# A nanobody against a viral head-tail joining protein

The target was a viral head-tail joining protein: MSIFTDAQRKTTEKIQQYGGALRVVRTSPVDEVTGTGGVDTIVGSGKAIQTEYSTRAIDGDKIKVGDKRLLVEASVVLQEDDKVQFAGKIWTVKRIEELNLDGNTRIFAKVQVRA

The starting binder was a nanobody, numbered sequentially along its chain: QVQLQESGGGLVQAGESLRLSCAASGGTLSSYTVGWFRQAPGKEREFVASINWSSGKIYAMDFVKGRFTISRDNSKNTLYLQMNSLKPEDTAVYYCAAVTGKSGAFEAKDYDYWGQGTQVTVSS

Co-folded model of the target and the binder:
């Protein structure tokens, strides 16, 4: 086990211990079998810890009032413009910043979300 | 206070279909999100799908894609779950549940009102 794999495991344990449930919601493409499209589907789950942006960081453009930062465990796969359910609300993912110290091992992600 | 009663469960063969119903009484569902959960033996209740009654907004778990369809009939105050291409792993007690004022309620603990459940058993 590398020191980065050990860091990933320890970080995941802390997020799972102190974090809240997070669900990944993605609008599905048109389903060939049913002929339907645009259904919001829960495609993943995990844990996250919510933090706040400082008032200095809020610029009204990239980071807006009410935006939150989530520290998301490494097992959760997210894309910009996905939705997440967290803390009783549905949020849109605006930015994903992965912590990856060796270029190969994702340790966790810092995720900007907007209601 | 809304009261929920499931029906339509039973024993079926793999590949067959069932339609579950959840009739509401004691009030309208218009301010509710209403959904289906299932609980297989030895497992926790698992979210299946939900619908916001007024807006019609649907959320569904990925495992039901292409097989299960949630719907509602406002005139009958009734929620439905059409289950096609049933598999033995779909065997569970299916519960109807409701909550006010939430969208994206995906956990059993998010829901305030529950039916008593209907058993679905799928034999191979």
């Amino acid at each position: 086990m590398s020191i980065f794999t050990d860091a990933q495991r320890k970080t995941t344990e802390k997020i799972q211990q102190y974090g809240g449930a997070l669900r990944v919601v993605r609008t599905s493409p048109v389903d060939e079998v049913t002929g339907t499209g645009g259904v919001d589907t829960i495609v993943g789950s995990g844990k996250a810890i919510q933090t706040e942006y400082s008032t200095r960081a809020i610029d009204g453009d990239k980071i807006k009032v009410g935006d939150k930062r989530l520290l998301v465990e490494a097992s959760v796969v997210l894309q910009e413009d996905d939705k997440v359910q967290f803390a009783g609300k549905i949020w849109t993912v605006k930015r994903i910043e992965e912590l990856n110290l060796d270029g190969n091992t994702r340790i966790f992600a810092k995720v900007q979300v907007r209601a | 206070q809304v009261q929920l009663q499931e029906s339509g469960g039973g024993l079926v063969q793999a590949g067959e279909s069932l339609r579950l119903s959840c009739a509401a009484s004691g009030g309208t569902l218009s301010s509710y999100t209403v959904g289906w959960f299932r609980q297989a033996p030895g497992k926790e209740r698992e979210f299946v799908a939900s619908i916001n009654w007024s807006s019609g907004k649907i959320y569904a778990m990925d495992f039901v894609k292409g097989r299960f369809t949630i719907s509602r009939d406002n005139s009958k105050n009734t929620l439905y779950l059409q289950m096609n291409s049933l598999k033995p792993e779909d065997t569970a007690v299916y519960y109807c549940a409701a909550v006010t004022g939430k969208s994206g309620a995906f956990e059993a603990k998010d829901y305030d009102y529950w039916g008593q459940g209907t058993q679905v058993t799928v034999s191979s």

The site was mostly strand surface, including the target's R23, V25, D40 to V43, Q85 and I90, bordered by loop residues such as V39 and G88. The binder's framework residues A60 and D62 paired backbone to backbone with the D40–I42 stretch, while its F47 and M61 rested against I42. CDR2 lay beside the target's D40, and CDR3 beside R23.

All structures and binding outcomes here were computed, and none was checked by experiment.

## CDR3 around the target's R23 and Q85

The first step, F106V, gave what was likely a poorer binder than the starting design. The binder's F106 had touched the target's R23, V25, I42, Q85 and I90, and its backbone had hydrogen-bonded to R23. With valine, no reliable binding pose emerged. A short, branched side chain probably could not span this patch.

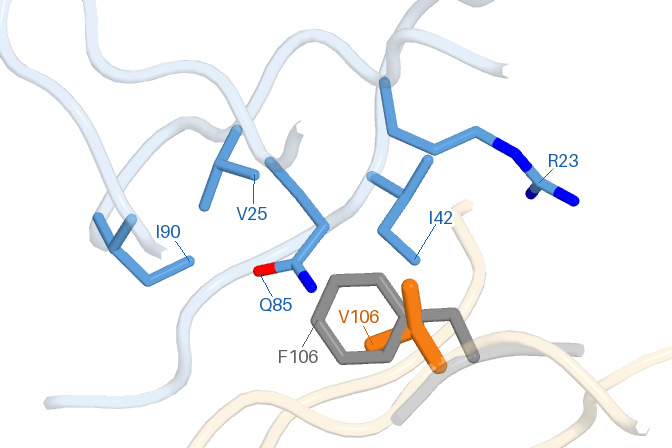
The F106V swap near R23, V25, I42, Q85 and I90, with the old side chain in gray, the new one in orange and target residues in blue. Throughout, dashed lines are the polar contacts of just the one model drawn; the description keeps to bonds found in a majority of the models.

Under F106Y, interaction with the target was predicted to be strongly disfavoured. Tyrosine kept the ring that had lain against R23 and I42, yet the model could not place the binder with confidence. The added hydroxyl may have lacked room or a polar partner.

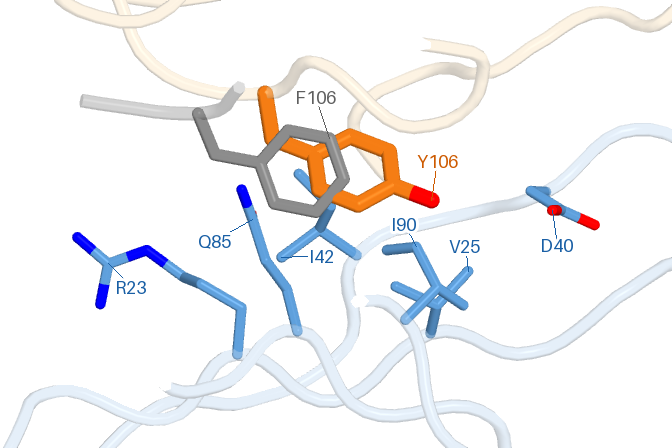
The F106Y swap, with the target's R23, V25, D40, I42, Q85 and I90.

When the binder took on E107I, the expected result was a loss of binding. E107 had formed a salt bridge with the target's R23, which isoleucine cannot do, and the pose became uncertain. That charge pair plausibly helped to hold CDR3 in place.

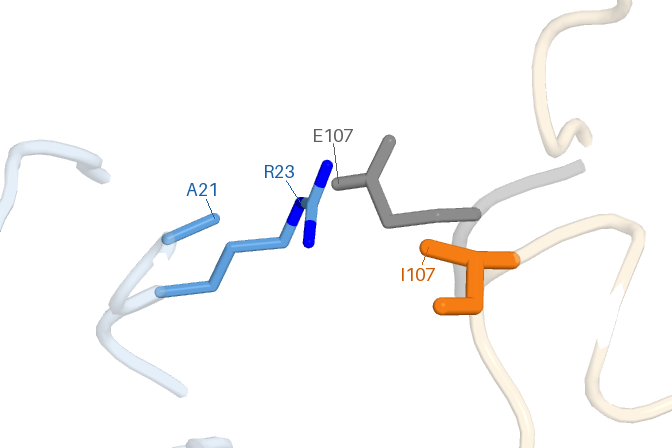
The E107I swap beside the target's A21 and R23.

G104V, compared with the starting design, produced tighter predicted binding. Glycine had only grazed the target's Q85 and I90, whereas valine packed against both, presumably filling vacant space with nonpolar surface. Elsewhere, the binder's I58 gained contact with V39 and a backbone hydrogen bond with D40, while F106 lost touch with V25 and I90. The swap was carried forward.

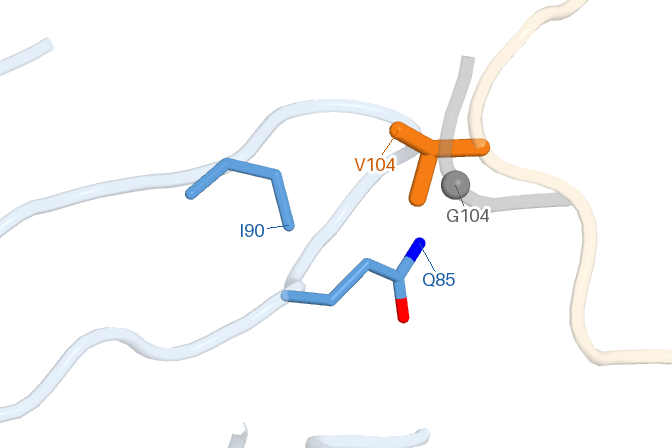
The G104V swap facing the target's Q85 and I90.

## CDR2 at the target's D40, and the ring at binder position 106

Next came Y59L with F106I, a pair predicted to bind far more loosely than the best design so far. The binder's Y59 had covered the target's V25 and D40, and F106 had met R23, I42 and Q85. With both rings replaced by aliphatic groups, no dependable pose remained. Hydrophobicity alone seemed insufficient, although the two effects could not be separated.

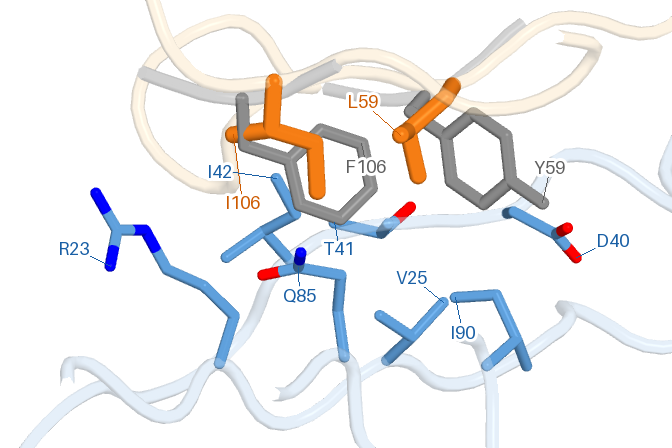
The Y59L and F106I swaps among the target's R23, V25, D40, I42 and Q85.

Y59R made what was likely a much poorer binder. Arginine could in principle have paired with the target's D40, but the modelled complex was no longer well defined. A flexible, charged chain was probably a poor substitute for a flat ring over the nonpolar V25.

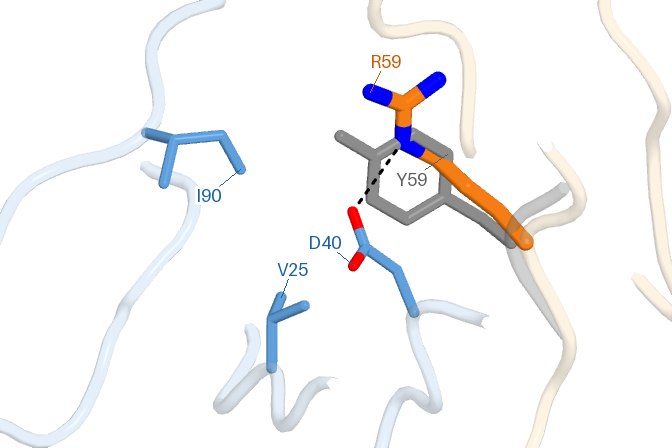
The Y59R swap near the target's V25, D40 and I90.

With F106W, the computed interaction was heavily disfavoured. Phenylalanine had fitted against the target's R23, I42 and Q85, while tryptophan yielded no trustworthy pose. Together with the valine and tyrosine results, this suggested a space with little tolerance for either smaller or larger groups.

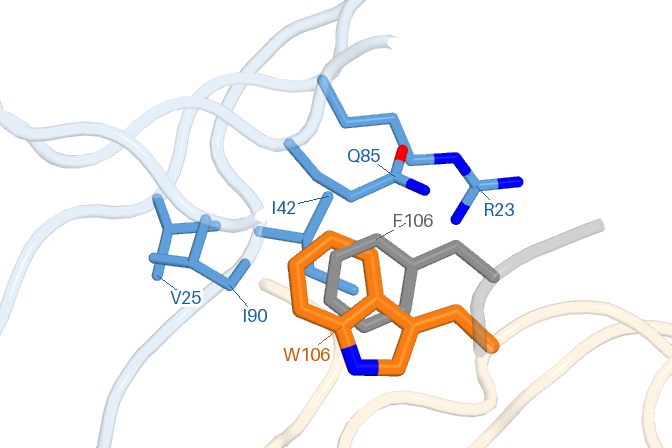
The F106W swap, with the target's R23, V25, I42, Q85 and I90.

Giving the binder Y59I led to a large predicted loss of binding. Isoleucine might have suited the target's V25, but the model found no convincing arrangement to replace tyrosine's packing on V25 and D40. As both a charged and a nonpolar replacement had fared badly, the shape of tyrosine, perhaps with its hydroxyl, appeared to matter.

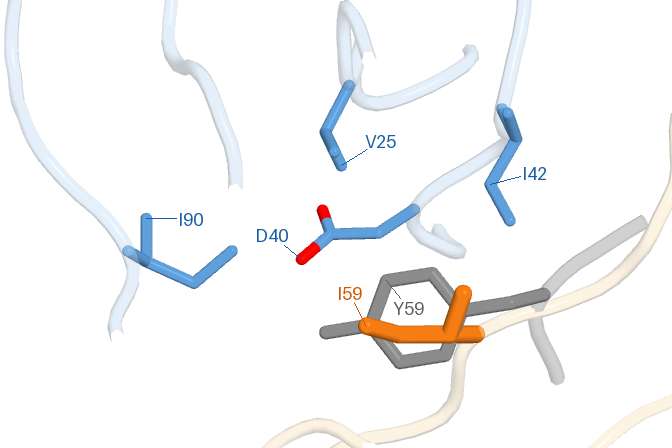
The Y59I swap near the target's V25, D40, I42 and I90.

K57S, set against the best design so far, produced much looser predicted binding. The binder's K57 had lain against the target's D40 and formed a salt bridge with it. Serine has neither the reach nor the charge, which may explain why the pose became unreliable.

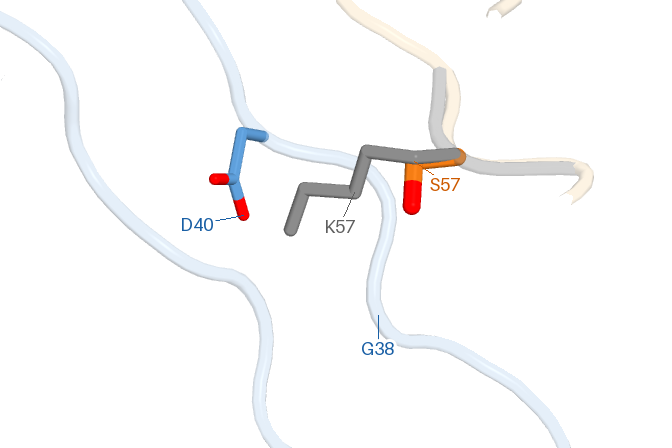
The K57S variant laid onto the earlier pose, beside the target's G38 and D40.

The following step joined Y59F to F106W, and binding was probably far looser. The original residues had covered the target's V25 and D40 on one side and R23, I42 and Q85 on the other, but the variant could not be placed confidently. F106W had already done as badly alone, so the value of Y59's hydroxyl remained unknown.

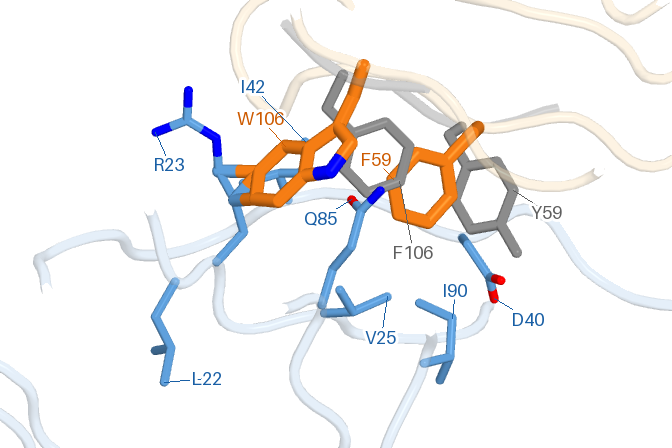
The Y59F and F106W swaps among the target's R23, V25, D40, I42 and Q85.

K57R with Y59T gave what was likely a poorer binder. Arginine retained the positive charge that had paired with the target's D40, while threonine removed the ring over V25, and again no firm pose emerged. Losing the ring would fit the earlier results at position 59, but this step could not show whether arginine was acceptable at 57.

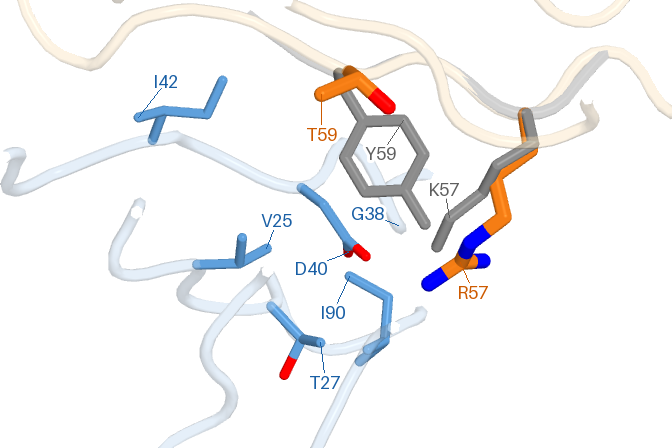
The K57R and Y59T variant laid onto the earlier pose, near the target's V25, T27, G38 and D40.

## The site around the target's V39, G88 and A21

Under I58K with A105R, interaction with the target was predicted to be strongly favoured. In CDR2, K58 kept isoleucine's contact with the target's V39 and its backbone hydrogen bond with D40. In CDR3, A105 had made no lasting contact, whereas R105 lay against the target's G88.

The binder's S103 also reached G88, and the backbone of V104 gained hydrogen bonds to Q85 and to the G88 backbone. The new contacts suggested that CDR3 had settled more closely onto this loop, though neither swap was tested alone. Both were carried forward with G104V.

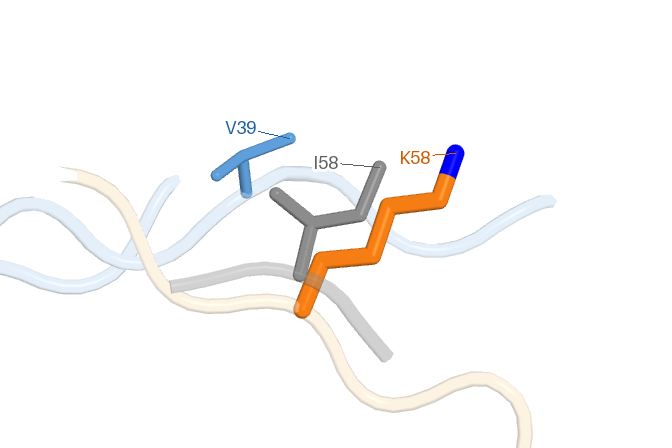
The I58K swap beside the target's V39.

When this design took on F106Y, the expected result was a large loss of binding. F106 had still rested on the target's R23, I42 and Q85, and tyrosine once more left the pose uncertain. The extra contacts nearby apparently did not make the hydroxyl easier to accommodate.

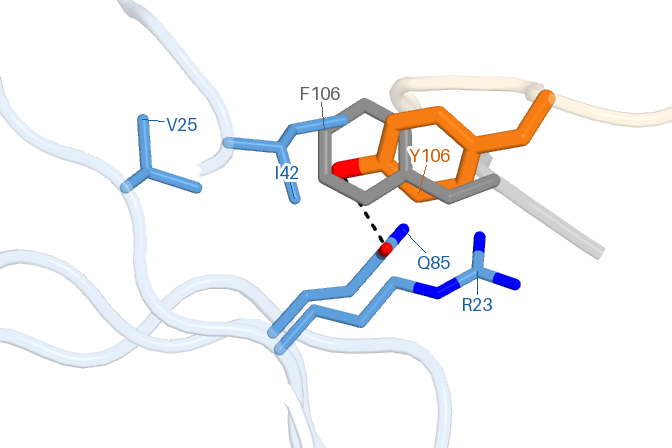
The F106Y swap, with the target's R23, V25, I42 and Q85.

K58R with R105H produced predicted binding roughly equivalent to that of the best design so far. R58 preserved the contacts with the target's V39 and D40 and added a hydrogen bond to the backbone of G37. H105 only brushed Q85 and G88, giving up arginine's packing. A gain may have offset a loss, or both may have mattered little. K58 and R105 were retained.

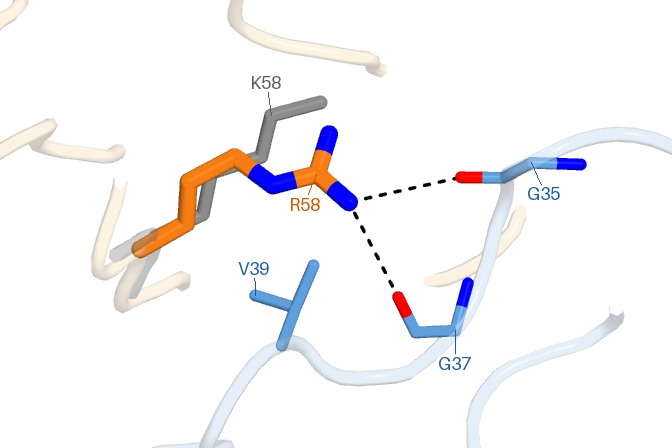
The K58R swap near the target's G35, G37 and V39.

Then came R105N with F106L, which probably bound far more loosely. N105 made no persistent contact where arginine had met the target's G88. L106 reached the same residues as phenylalanine, R23, I42 and Q85, but the framework's F47 lost contact with I42. Leucine may have filled the space less well despite having the same neighbours, although the loss could not be assigned to either swap.

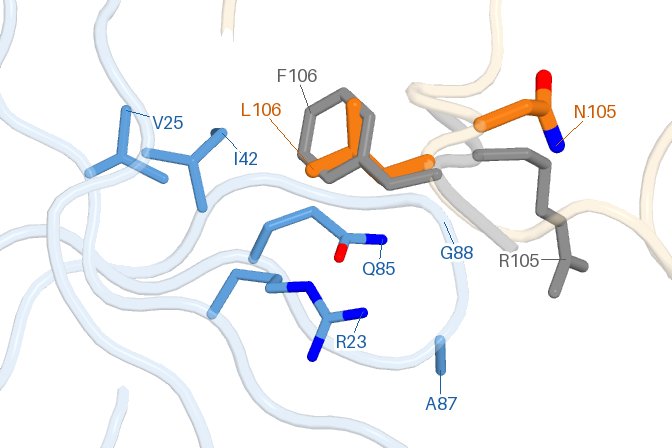
The R105N and F106L swaps among the target's R23, I42, Q85, A87 and G88.

K109Y, in CDR3, gave what was likely a better binder than the best design so far. Lysine had made no consistent contact, and tyrosine only skimmed the target's A21. So light a touch did not explain the gain, which may have come from an effect on the binder's own loop. The swap was kept.

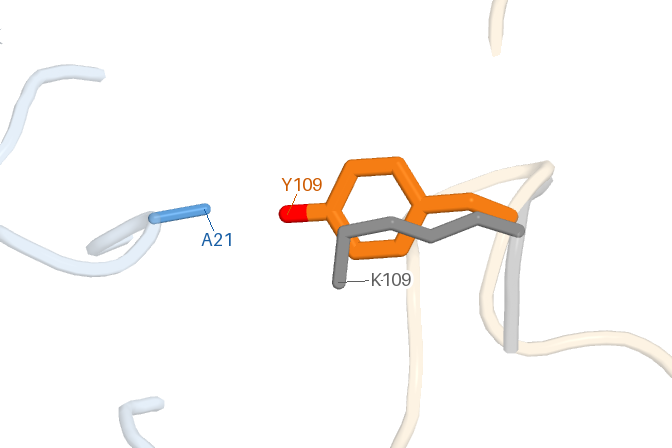
The K109Y swap near the target's A21.

## The whole interface

The best design overall carried I58K, G104V, A105R and K109Y. It had a confidently modelled interface and was predicted to bind far better than the starting nanobody.

Its sequence was: QVQLQESGGGLVQAGESLRLSCAASGGTLSSYTVGWFRQAPGKEREFVASINWSSGKKYAMDFVKGRFTISRDNSKNTLYLQMNSLKPEDTAVYYCAAVTGKSVRFEAYDYDYWGQGTQVTVSS

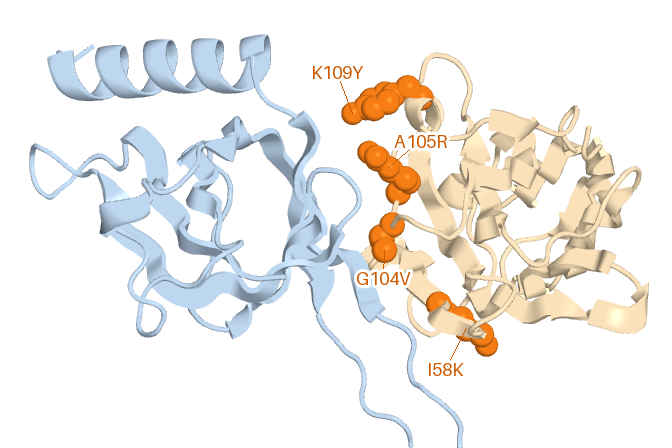
The final complex, with the target in pale blue, the binder in pale orange and the side chains that differ from the start as orange spheres.

The predictions favoured a binder that paired its backbone with the target's D40–I42 strand through positions 58, 60 and 62, with F47 and M61 against I42. Around this core they favoured two salt bridges, from the binder's K57 to D40 and from its E107 to R23, and two rings, Y59 over V25 and F106 against R23, I42 and Q85.

The predicted gains lay at the margins: a small nonpolar side chain at binder position 104 against Q85 and I90, arginine at 105 against G88 together with lysine at 58, and, for less clear reasons, tyrosine at 109. The changes to avoid, by these predictions, were removing either salt bridge, giving up the ring at 59, and making F106 smaller, larger or more polar.